# Recognition of YfaZ by a nanobody

A glutamate on a β-strand of YfaZ, a protein from a Gammaproteobacteria bacterium, offers its carboxylate to both an arginine and a serine of the starting nanobody. Around it lies a site built from strands and proline-containing loops.

Target sequence: MKTQNNLKTFKAALITSVVSLASPFALQAAELELALSNETAAAELIVDSSSIASGGADLRLGLLFTEDDDYLTSAGLLVRGAAVGERPIAFGLGAVLYYGNVDGVDANVGALALGFGLKYVIPGNTPIGLGGEFFFAPDITSFGDTDQLLDFRLRAEIDVLPSATAFIGYRGINAELSGGGDYDIDENIHLGIRFQF

Starting nanobody: QVKLQESGGGLVQPGESLTLSCAVSVRLSDVIVVGWYRQAPGKQREMVASIFNDGDIYYLDSVKGRFTVSRDNTKNTVKLQMNSLKPEDTAIYYCNAIPGDYPGRSGYWGQGTQVTVSS

Predicted complex (target, then binder):
């Protein structure tokens, strides 16, 4: 099965790329996130961008590879929202620029999406974070072979070490392609770990 | 980035009191929850007390009535008053903060402060 060999190659490439990004010259005050599903491998670098906003902002750089030889890169700027009311809920707003390729039809994916995220923290001896993110790019901010893009994510996470958080979640990434209909770049349950440096 | 610095640990006798302090580098109104955790040698880290931005406070059952968590928004500090200390309270105490900024960031941990209650 060529698909299995390609996924192994992509997982190895992702691991190699992540190791390179974790070099001490490239990472200061950052978090690195790795996620795997049956059909995808993803990495995300999250960097505090203190030069952008006085209230705090995050720069997020992401890579996702699929067993169908698709790839998706992303760069996002995400600003802190105030806690919602008097409940333990975080709220954030952001913009994410996507670029990638759907290999089967050689379609270029491009989109500038706006969106938000929420996180609720359940107290206890091992606090559990329940979070979600939603980003949408309409036709007017989509480009290349893309008419629309939706990126949706739900997660449950738990700190397993002082500097490491494990998570399980679901991510749906759908692109409406100019030449023919919807394509799901990701629609999988994933497991992962996020490290603080 | 949220940075945390614990202080106030030390060696005390049973029945004595200590006050731990956690200095937080951002406004406490911008933090969902600050928690005190402890880890004794060979044991898993456990939550001792937490204070949420809505004012809710939670305590480990074994410390209720002896420990009090409070916050001082003007000094950006969270304190843990530990009264009637027992040898079982011996542990490294950690402060943890989960910010109200963008979801998908991890919580932040301090380096810890040692509390030793000698028998």
């Amino acid at each position: 099965m060529k698909t299995q060999n390609n996924l192994k190659t992509f997982k190895a490439a992702l691991i190699t790329s992540v190791v390179s990004l974790a070099s001490p010259f490239a990472l200061q005050a950052a978090e690195l996130e790795l996620a795997l599903s049956n059909e995808t491998a993803a990495a995300e670098l999250i960097v505090d961008s203190s030069s952008i906003a006085s209230g705090g902002a995050d720069l997020r750089l992401g890579l996702l590879f699929t067993e169908d030889d698709d790839y998706l890169t992303s760069a996002g700027l995400l600003v802190r929202g105030a806690a919602v009311g008097e409940r333990p809920i975080a709220f954030g707003l952001g913009a994410v620029l996507y670029y990638g390729n759907v290999d089967g039809v050689d379609a270029n994916v491009g989109a500038l999406a706006l969106g938000f995220g929420l996180k609720y923290v359940i107290p206890g001896n091992t606090p559990i974070g329940l979070g979600g993110e939603f980003f949408f790019a309409p036709d007017i901010t989509s480009f290349g072979d893309t008419d629309q893009l939706l990126d949706f994510r739900l997660r449950a996470e738990i700190d397993v070490l002082p500097s490491a958080t494990a998570f399980i979640g679901y991510r749906g990434i759908n692109a409406e392609l100019s030449g023919g209909g919807d394509y799901d770049i990701d629609e999988n349950i994933h497991l992962g770990i996020r490290f603080q440096f | 980035q949220v940075k945390l610095q614990e202080s106030g640990g030390g060696l005390v006798q049973p029945g004595e009191s200590l006050t731990l302090s956690c200095a937080v580098s951002v406004r406490l109104s911008d933090v969902i929850v600050v928690g005190w955790y402890r880890q004794a040698p060979g044991k898993q880290r456990e939550m001792v007390a937490s204070i949420f931005n809505d004012g809710d406070i939670y305590y480990l059952d074994s410390v209720k009535g002896r420990f009090t968590v409070s916050r001082d928004n003007t000094k950006n500090t969270v304190k843990l008053q530990m009264n009637s200390l027992k040898p079982e309270d011996t542990a490294i105490y950690y402060c943890n903060a989960i910010p109200g900024d963008y979801p998908g960031r991890s919580g932040y941990w301090g380096q810890g402060t040692q509390v030793t209650v000698s028998s």

The structures are models, and the verdict on whether a mutation strengthens, weakens or maintains binding comes from computation, not experiment. Numbering runs sequentially along each chain and follows no antibody scheme.

The nanobody's CDR3 lies across the target's strands, while CDR1 and CDR2 meet the regions around target P88 and P123. Each variant carries one mutation, named by its nanobody position, and is compared with the current lead, the best design up to that point.

## G100V

In CDR3, G100V is predicted to be harmless. The glycine only grazes the target near R80, G81 and A90, and valine does much the same. The added carbons find no substantial contact, and the starting design remains the current lead.

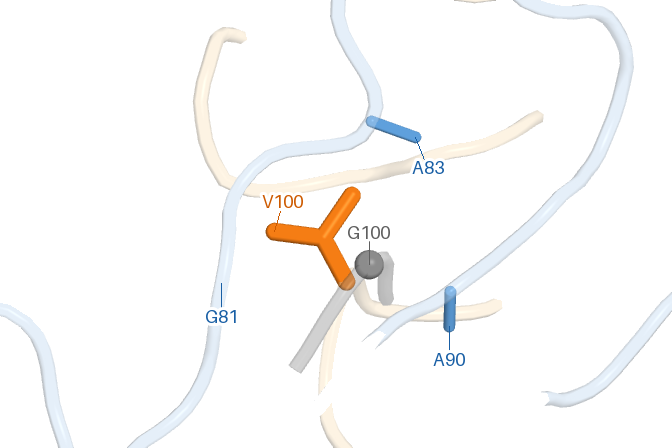
G100V near target G81, A83 and A90, with the old side chain gray, the new one orange and target residues blue. Throughout, dashed lines are the polar contacts of just the one model drawn; a bond that most other predictions lack is treated as absent in the text.

## Y58F

Removing a hydroxyl from CDR2 with Y58F is predicted to be very helpful. Tyrosine rests against target P123, whereas phenylalanine also reaches G124. Elsewhere, nanobody D54 gains contact with target P88, and nanobody Y102 with target F116. The hydroxyl has no hydrogen bond to the target, so a plain ring may settle against this loop at a lower cost in desolvation. This variant becomes the current lead.

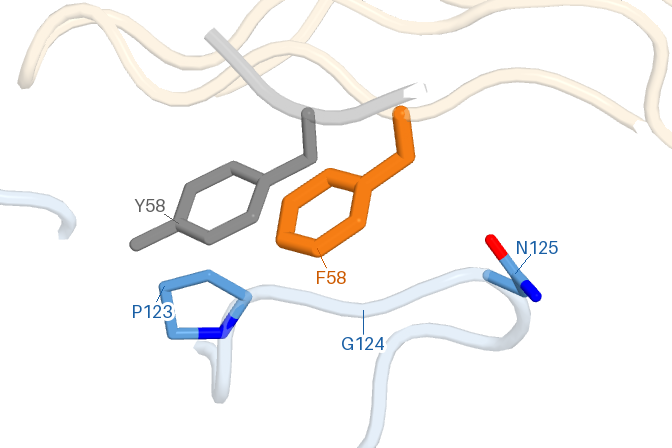
Y58F beside target P123, G124 and N125.

## N53M

The CDR2 mutation N53M is predicted to be harmful. Asparagine hydrogen-bonds to the backbone of target R87. Methionine lies against A83, R87 and P88 but forms no such bond, and its nonpolar contact apparently fails to compensate. N53 stays.

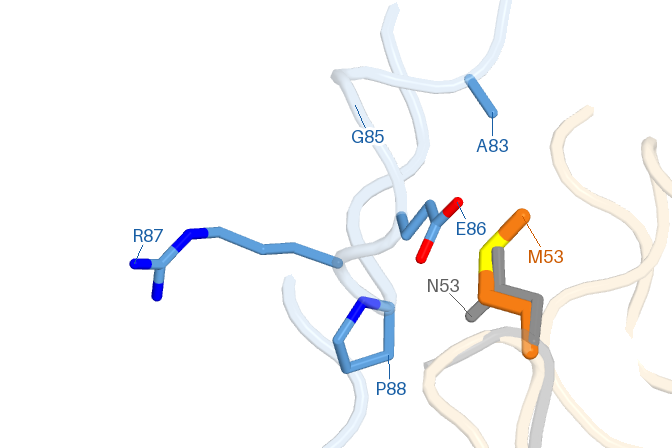
N53M with target A83 and the loop from G85 to P88.

## Y102F

Y102F, in CDR3, is predicted to be harmful. The tyrosine covers a broad patch of target strands: L78, G92, L93, F116, G117, E133 and F135. Phenylalanine retains only L78, and nanobody S106 loses its side-chain hydrogen bond to target E31. The hydroxyl, which bonds to E133 in the starting model, may help seat the ring, so tyrosine is kept.

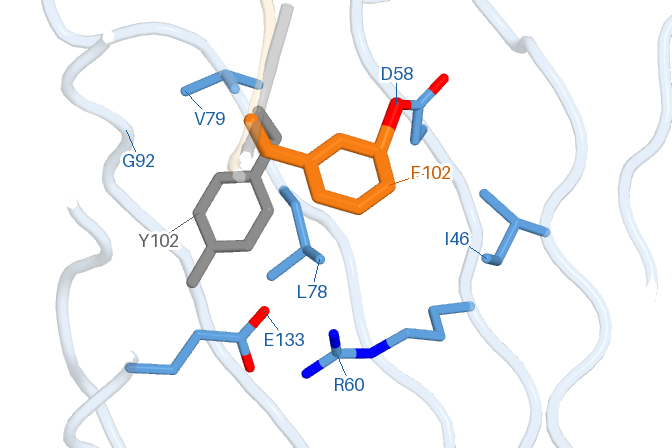
Y102F among target residues including L78, G92 and E133.

## D56S

Back in CDR2, D56S is predicted to be helpful. Aspartate and serine each make only glancing contact with target P123, so the contacts do not explain the gain. Shedding an unpaired charge at the rim is one possibility. S56 joins F58 in the current lead.

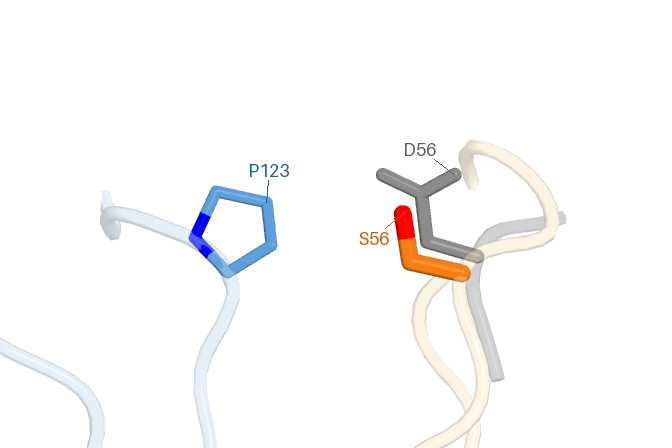
D56S near target P123.

## S106I

The prediction for S106I in CDR3 is that it is very harmful. Serine bonds to target E31 through both backbone and side chain, and also to R194. With isoleucine the whole pose shifts, placing the residue against target P127, I128 and E157 to D159, and nanobody N53 loses its bond to target R87. A bulky hydrocarbon seems ill suited to the charged site that serine occupies. The mutation is dropped.

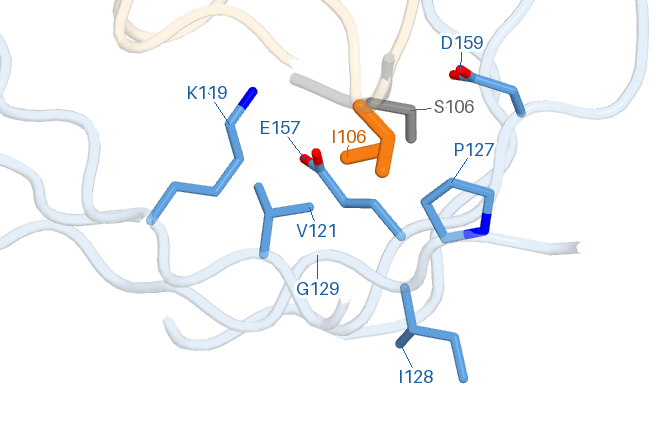
S106I near target P127, I128, E157 and D159, with the old binder laid onto the new pose.

## Y102G

Deleting the CDR3 ring with Y102G is predicted to be harmful. Glycine merely brushes target A90, F91 and K119, abandoning the patch around G92 and G117. Nanobody P103 picks up target L78, but that evidently cannot replace an aromatic face. Y102 stays.

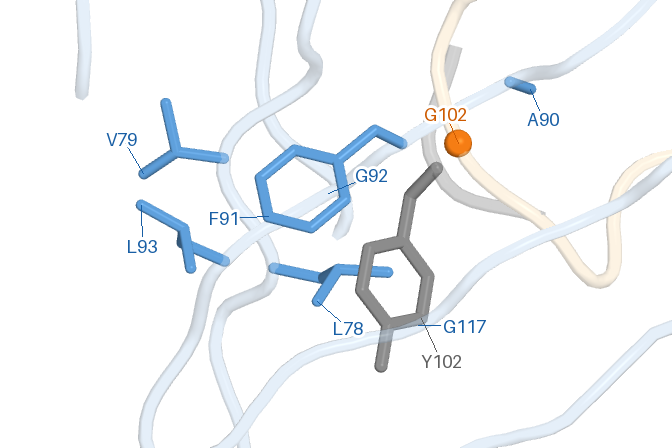
Y102G with target L78, G92, L93 and G117.

## Y102W

A larger ring, Y102W, is also predicted to be harmful. Tryptophan preserves the tyrosine's contacts, adds target F135 and hydrogen-bonds to E133, while nanobody R105 loses packing against target E31. The local contacts do not account for the decline, though the extra bulk may disturb the rest of CDR3. Tyrosine is retained.

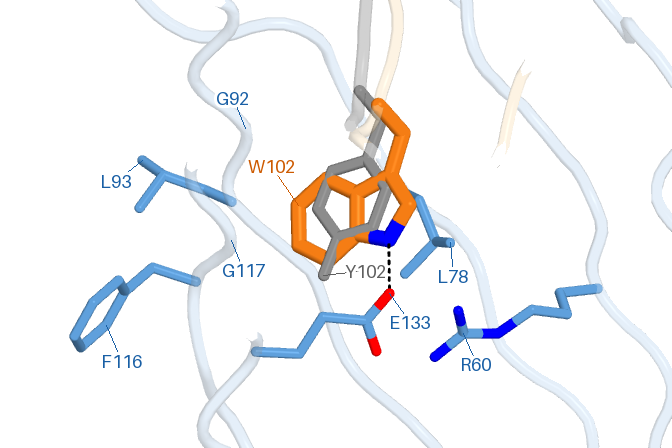
Y102W among target L78, G92, F116, G117 and E133.

## I98L

I98L, near the base of CDR3, is predicted to be helpful. Isoleucine leans on target P127, whereas leucine just skims V121, and nanobody R105 loses a backbone hydrogen bond to target K119. These losses offer no explanation, although moving the side-chain branch away from the backbone could ease the loop's conformation. The current lead now carries L98, S56 and F58.

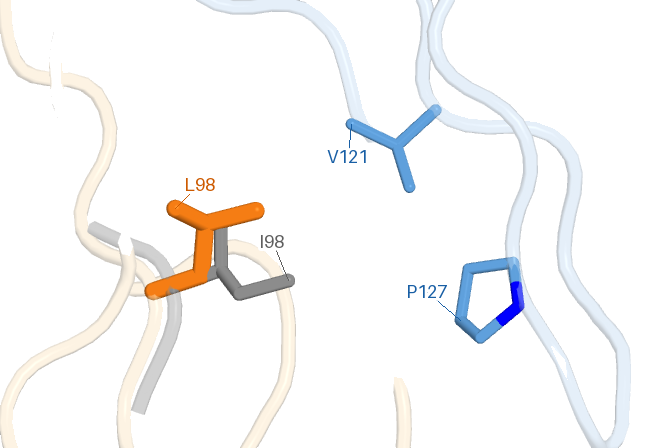
I98L near target V121 and P127.

## S106T

Though conservative, S106T is predicted to be harmful. Threonine still bonds to target E31 and adds bonds to T165 and Q196, but gives up R194. Nanobody P103 also leaves target G117 and L118. A hydroxyl alone is apparently insufficient, and the added methyl may displace the loop. Serine remains.

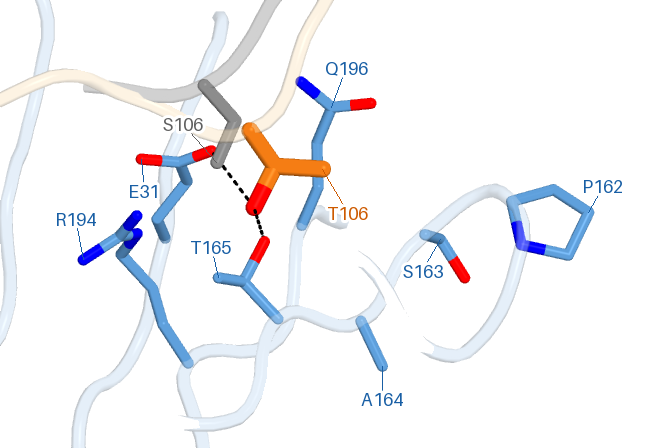
S106T with target E31, T165, R194 and Q196.

## S106G

S106G is predicted to be harmful as well. The backbone bond to target E31 survives, but the side-chain bonds to E31 and R194 vanish. With no other contacts changing, this suggests that the serine hydroxyl itself contributes. The current lead is unchanged.

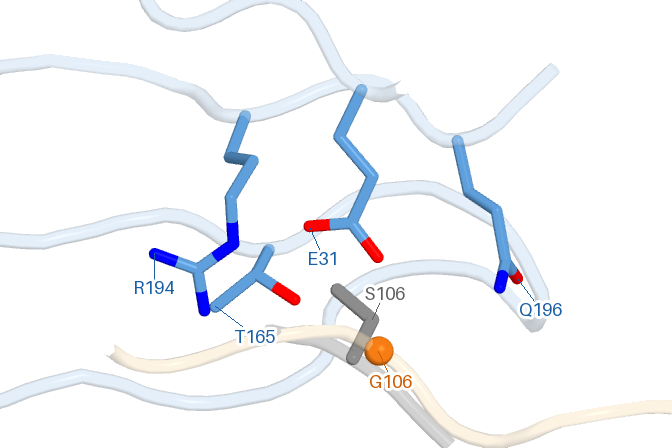
S106G near target E31, T165, R194 and Q196.

## S50Y

Enlarging a CDR2 side chain with S50Y is predicted to be very harmful. Serine scarcely reaches target G124, while tyrosine presses against P127. The new contact does not explain so large a penalty, but the ring may crowd the place where this target loop sits. S50 is kept.

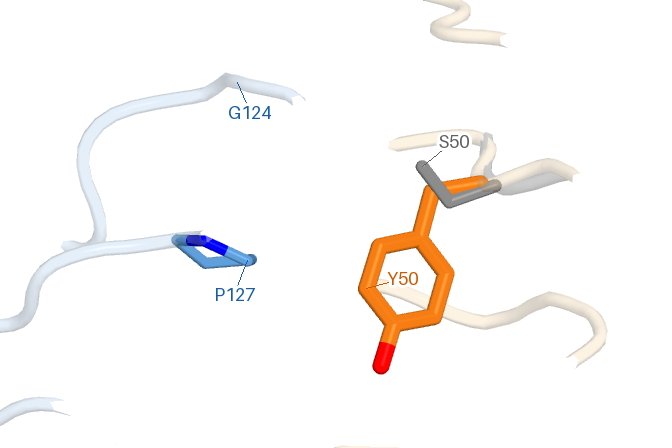
S50Y beside target G124 and P127.

## S106K

Introducing a positive charge with S106K is predicted to be harmful. Lysine keeps the backbone bond to target E31 and forms a salt bridge with D58, but forfeits the hydroxyl's bonds to E31 and R194. Nanobody P103 loses target G117 and L118, and nanobody D101 comes near the like-charged target D58. The new ion pair seems not to repay these changes, and serine stays.

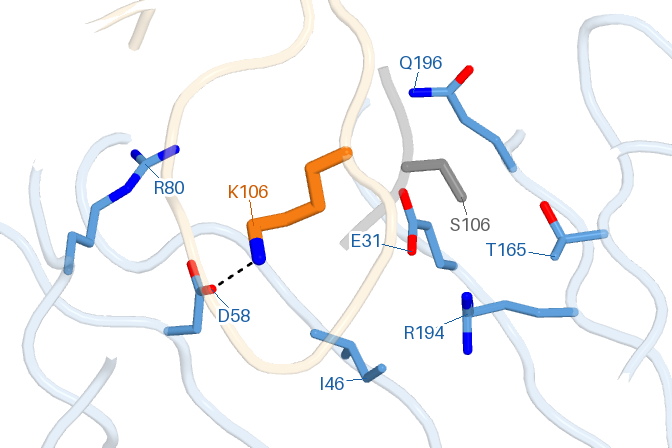
S106K with target E31, D58, R80 and R194.

## G107T

G107T in CDR3 is predicted to be harmful. Both residues bond through the backbone to target Q196, and threonine adds no contact of its own. Nanobody Y102 loses target L78, while nanobody P103 loses target G117 and L118. Glycine, which is retained, may permit a backbone shape that a branched residue resists.

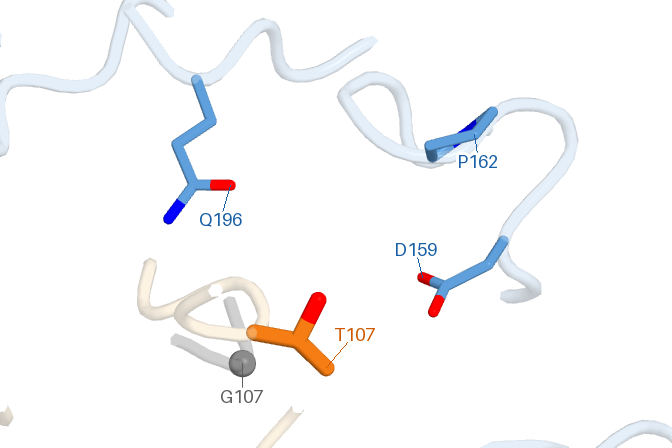
G107T near target D159, P162 and Q196.

## P103Q

Replacing the CDR3 proline, P103Q, is predicted to be harmful. Proline lies against the target strand at G117, L118 and K119. Glutamine instead hydrogen-bonds to target R60, and nanobody S106 loses its bond to target R194. The proline ring probably supplies both close packing and loop rigidity, and it remains in the current lead.

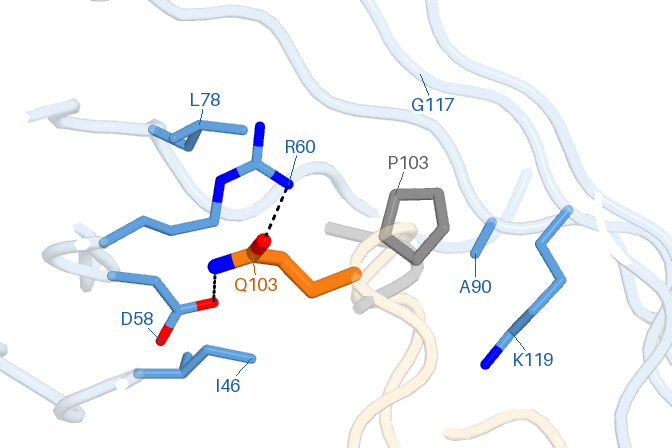
P103Q with target R60, L78, G117 and K119.

## I32L

In CDR1, the isomeric swap I32L is predicted to be very harmful. Isoleucine touches target P88, A90 and V121. Leucine keeps P88 and A90 but trades V121 for A83 and I89, and nanobody N53 loses packing against target R87. Since the two are similarly hydrophobic, shape is the likely cause. I32 stays.

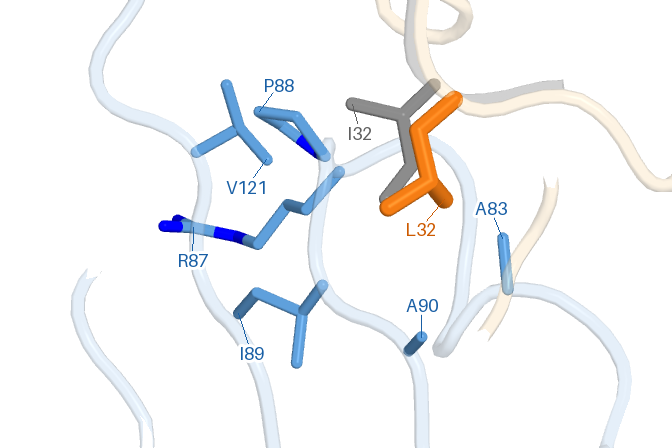
I32L among target A83, P88, I89, A90 and V121.

## F52S

The CDR2 mutation F52S is predicted to be very harmful. Phenylalanine contacts target P123 and P127, whose rings are good partners for an aromatic face, whereas serine hardly reaches P123. Nanobody I32 also loses target V121, and nanobody D54 loses target P88. The ring seems to support the surrounding interface, and it is kept.

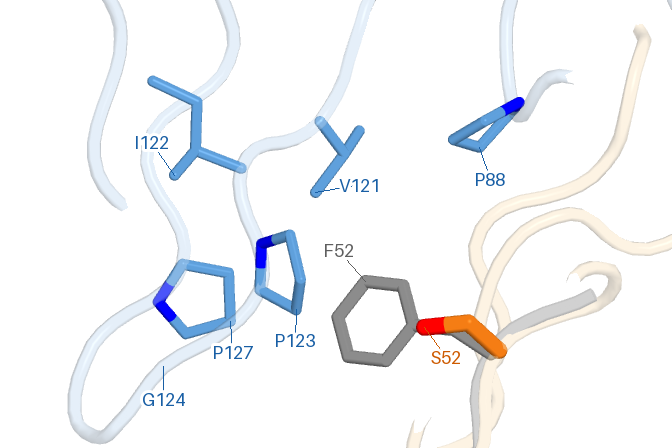
F52S with target P88, V121, P123 and P127.

## G107V

G107V is predicted to be harmful. The backbone bond to target Q196 persists, and gains elsewhere, including nanobody I32 against target I89, leave the decline unexplained. As with threonine, branching next to the backbone may strain CDR3. Glycine remains.

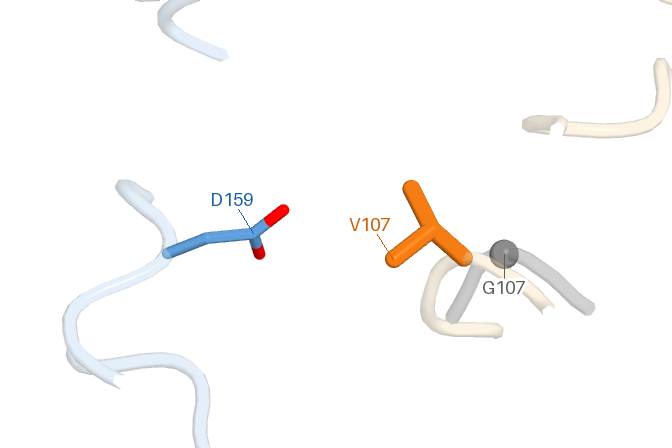
G107V near target D159.

## The resulting design

The best design combines D56S, Y58F and I98L. It is predicted to bind far better than the starting nanobody, and its interface is modelled with confidence.

Final sequence: QVKLQESGGGLVQPGESLTLSCAVSVRLSDVIVVGWYRQAPGKQREMVASIFNDGSIFYLDSVKGRFTVSRDNTKNTVKLQMNSLKPEDTAIYYCNALPGDYPGRSGYWGQGTQVTVSS

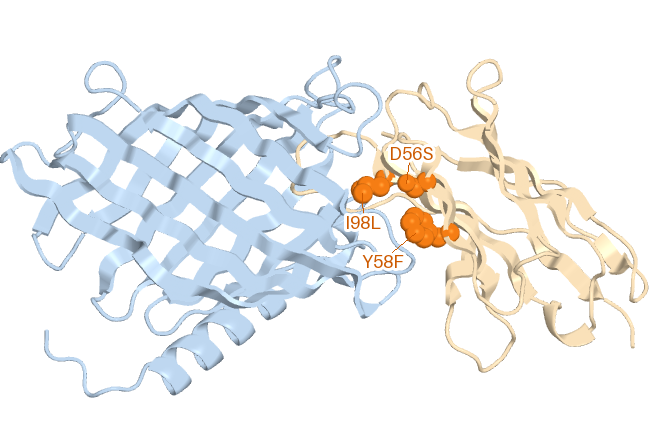
The final complex, with the target pale blue, the nanobody pale orange and side chains that differ from the start as orange spheres.

## What YfaZ wants from a binder

On the target's strands, the predictions favor a closely fitted CDR3. Nanobody Y102 covers the patch around target G92 and G117 and bonds to E133, with nanobody P103 alongside and G107 bonding to target Q196. Position 106 needs a small hydroxyl-bearing side chain, serine, to bridge target E31 and R194. In the final model, nanobody R105 pairs with target E31 and D58, and nanobody D101 with target R80, though no variant tests either position.

Around the target's prolines, the predictions favor nonpolar side chains of particular shapes: phenylalanines at nanobody positions 52 and 58 against the P123 loop, and isoleucine at 32 against P88, A90 and V121. Asparagine at 53 supplies a hydrogen bond to the backbone of target R87. Serine is preferred to aspartate at 56 and leucine to isoleucine at 98, for less evident reasons.

The changes to avoid are added bulk at 50, 106 or 107, loss of the hydroxyl at 102 or 106, and loss of the ring at 52, 102 or 103. Extra contacts alone are a poor guide, since both Y102W and S106K add interactions yet lower predicted binding.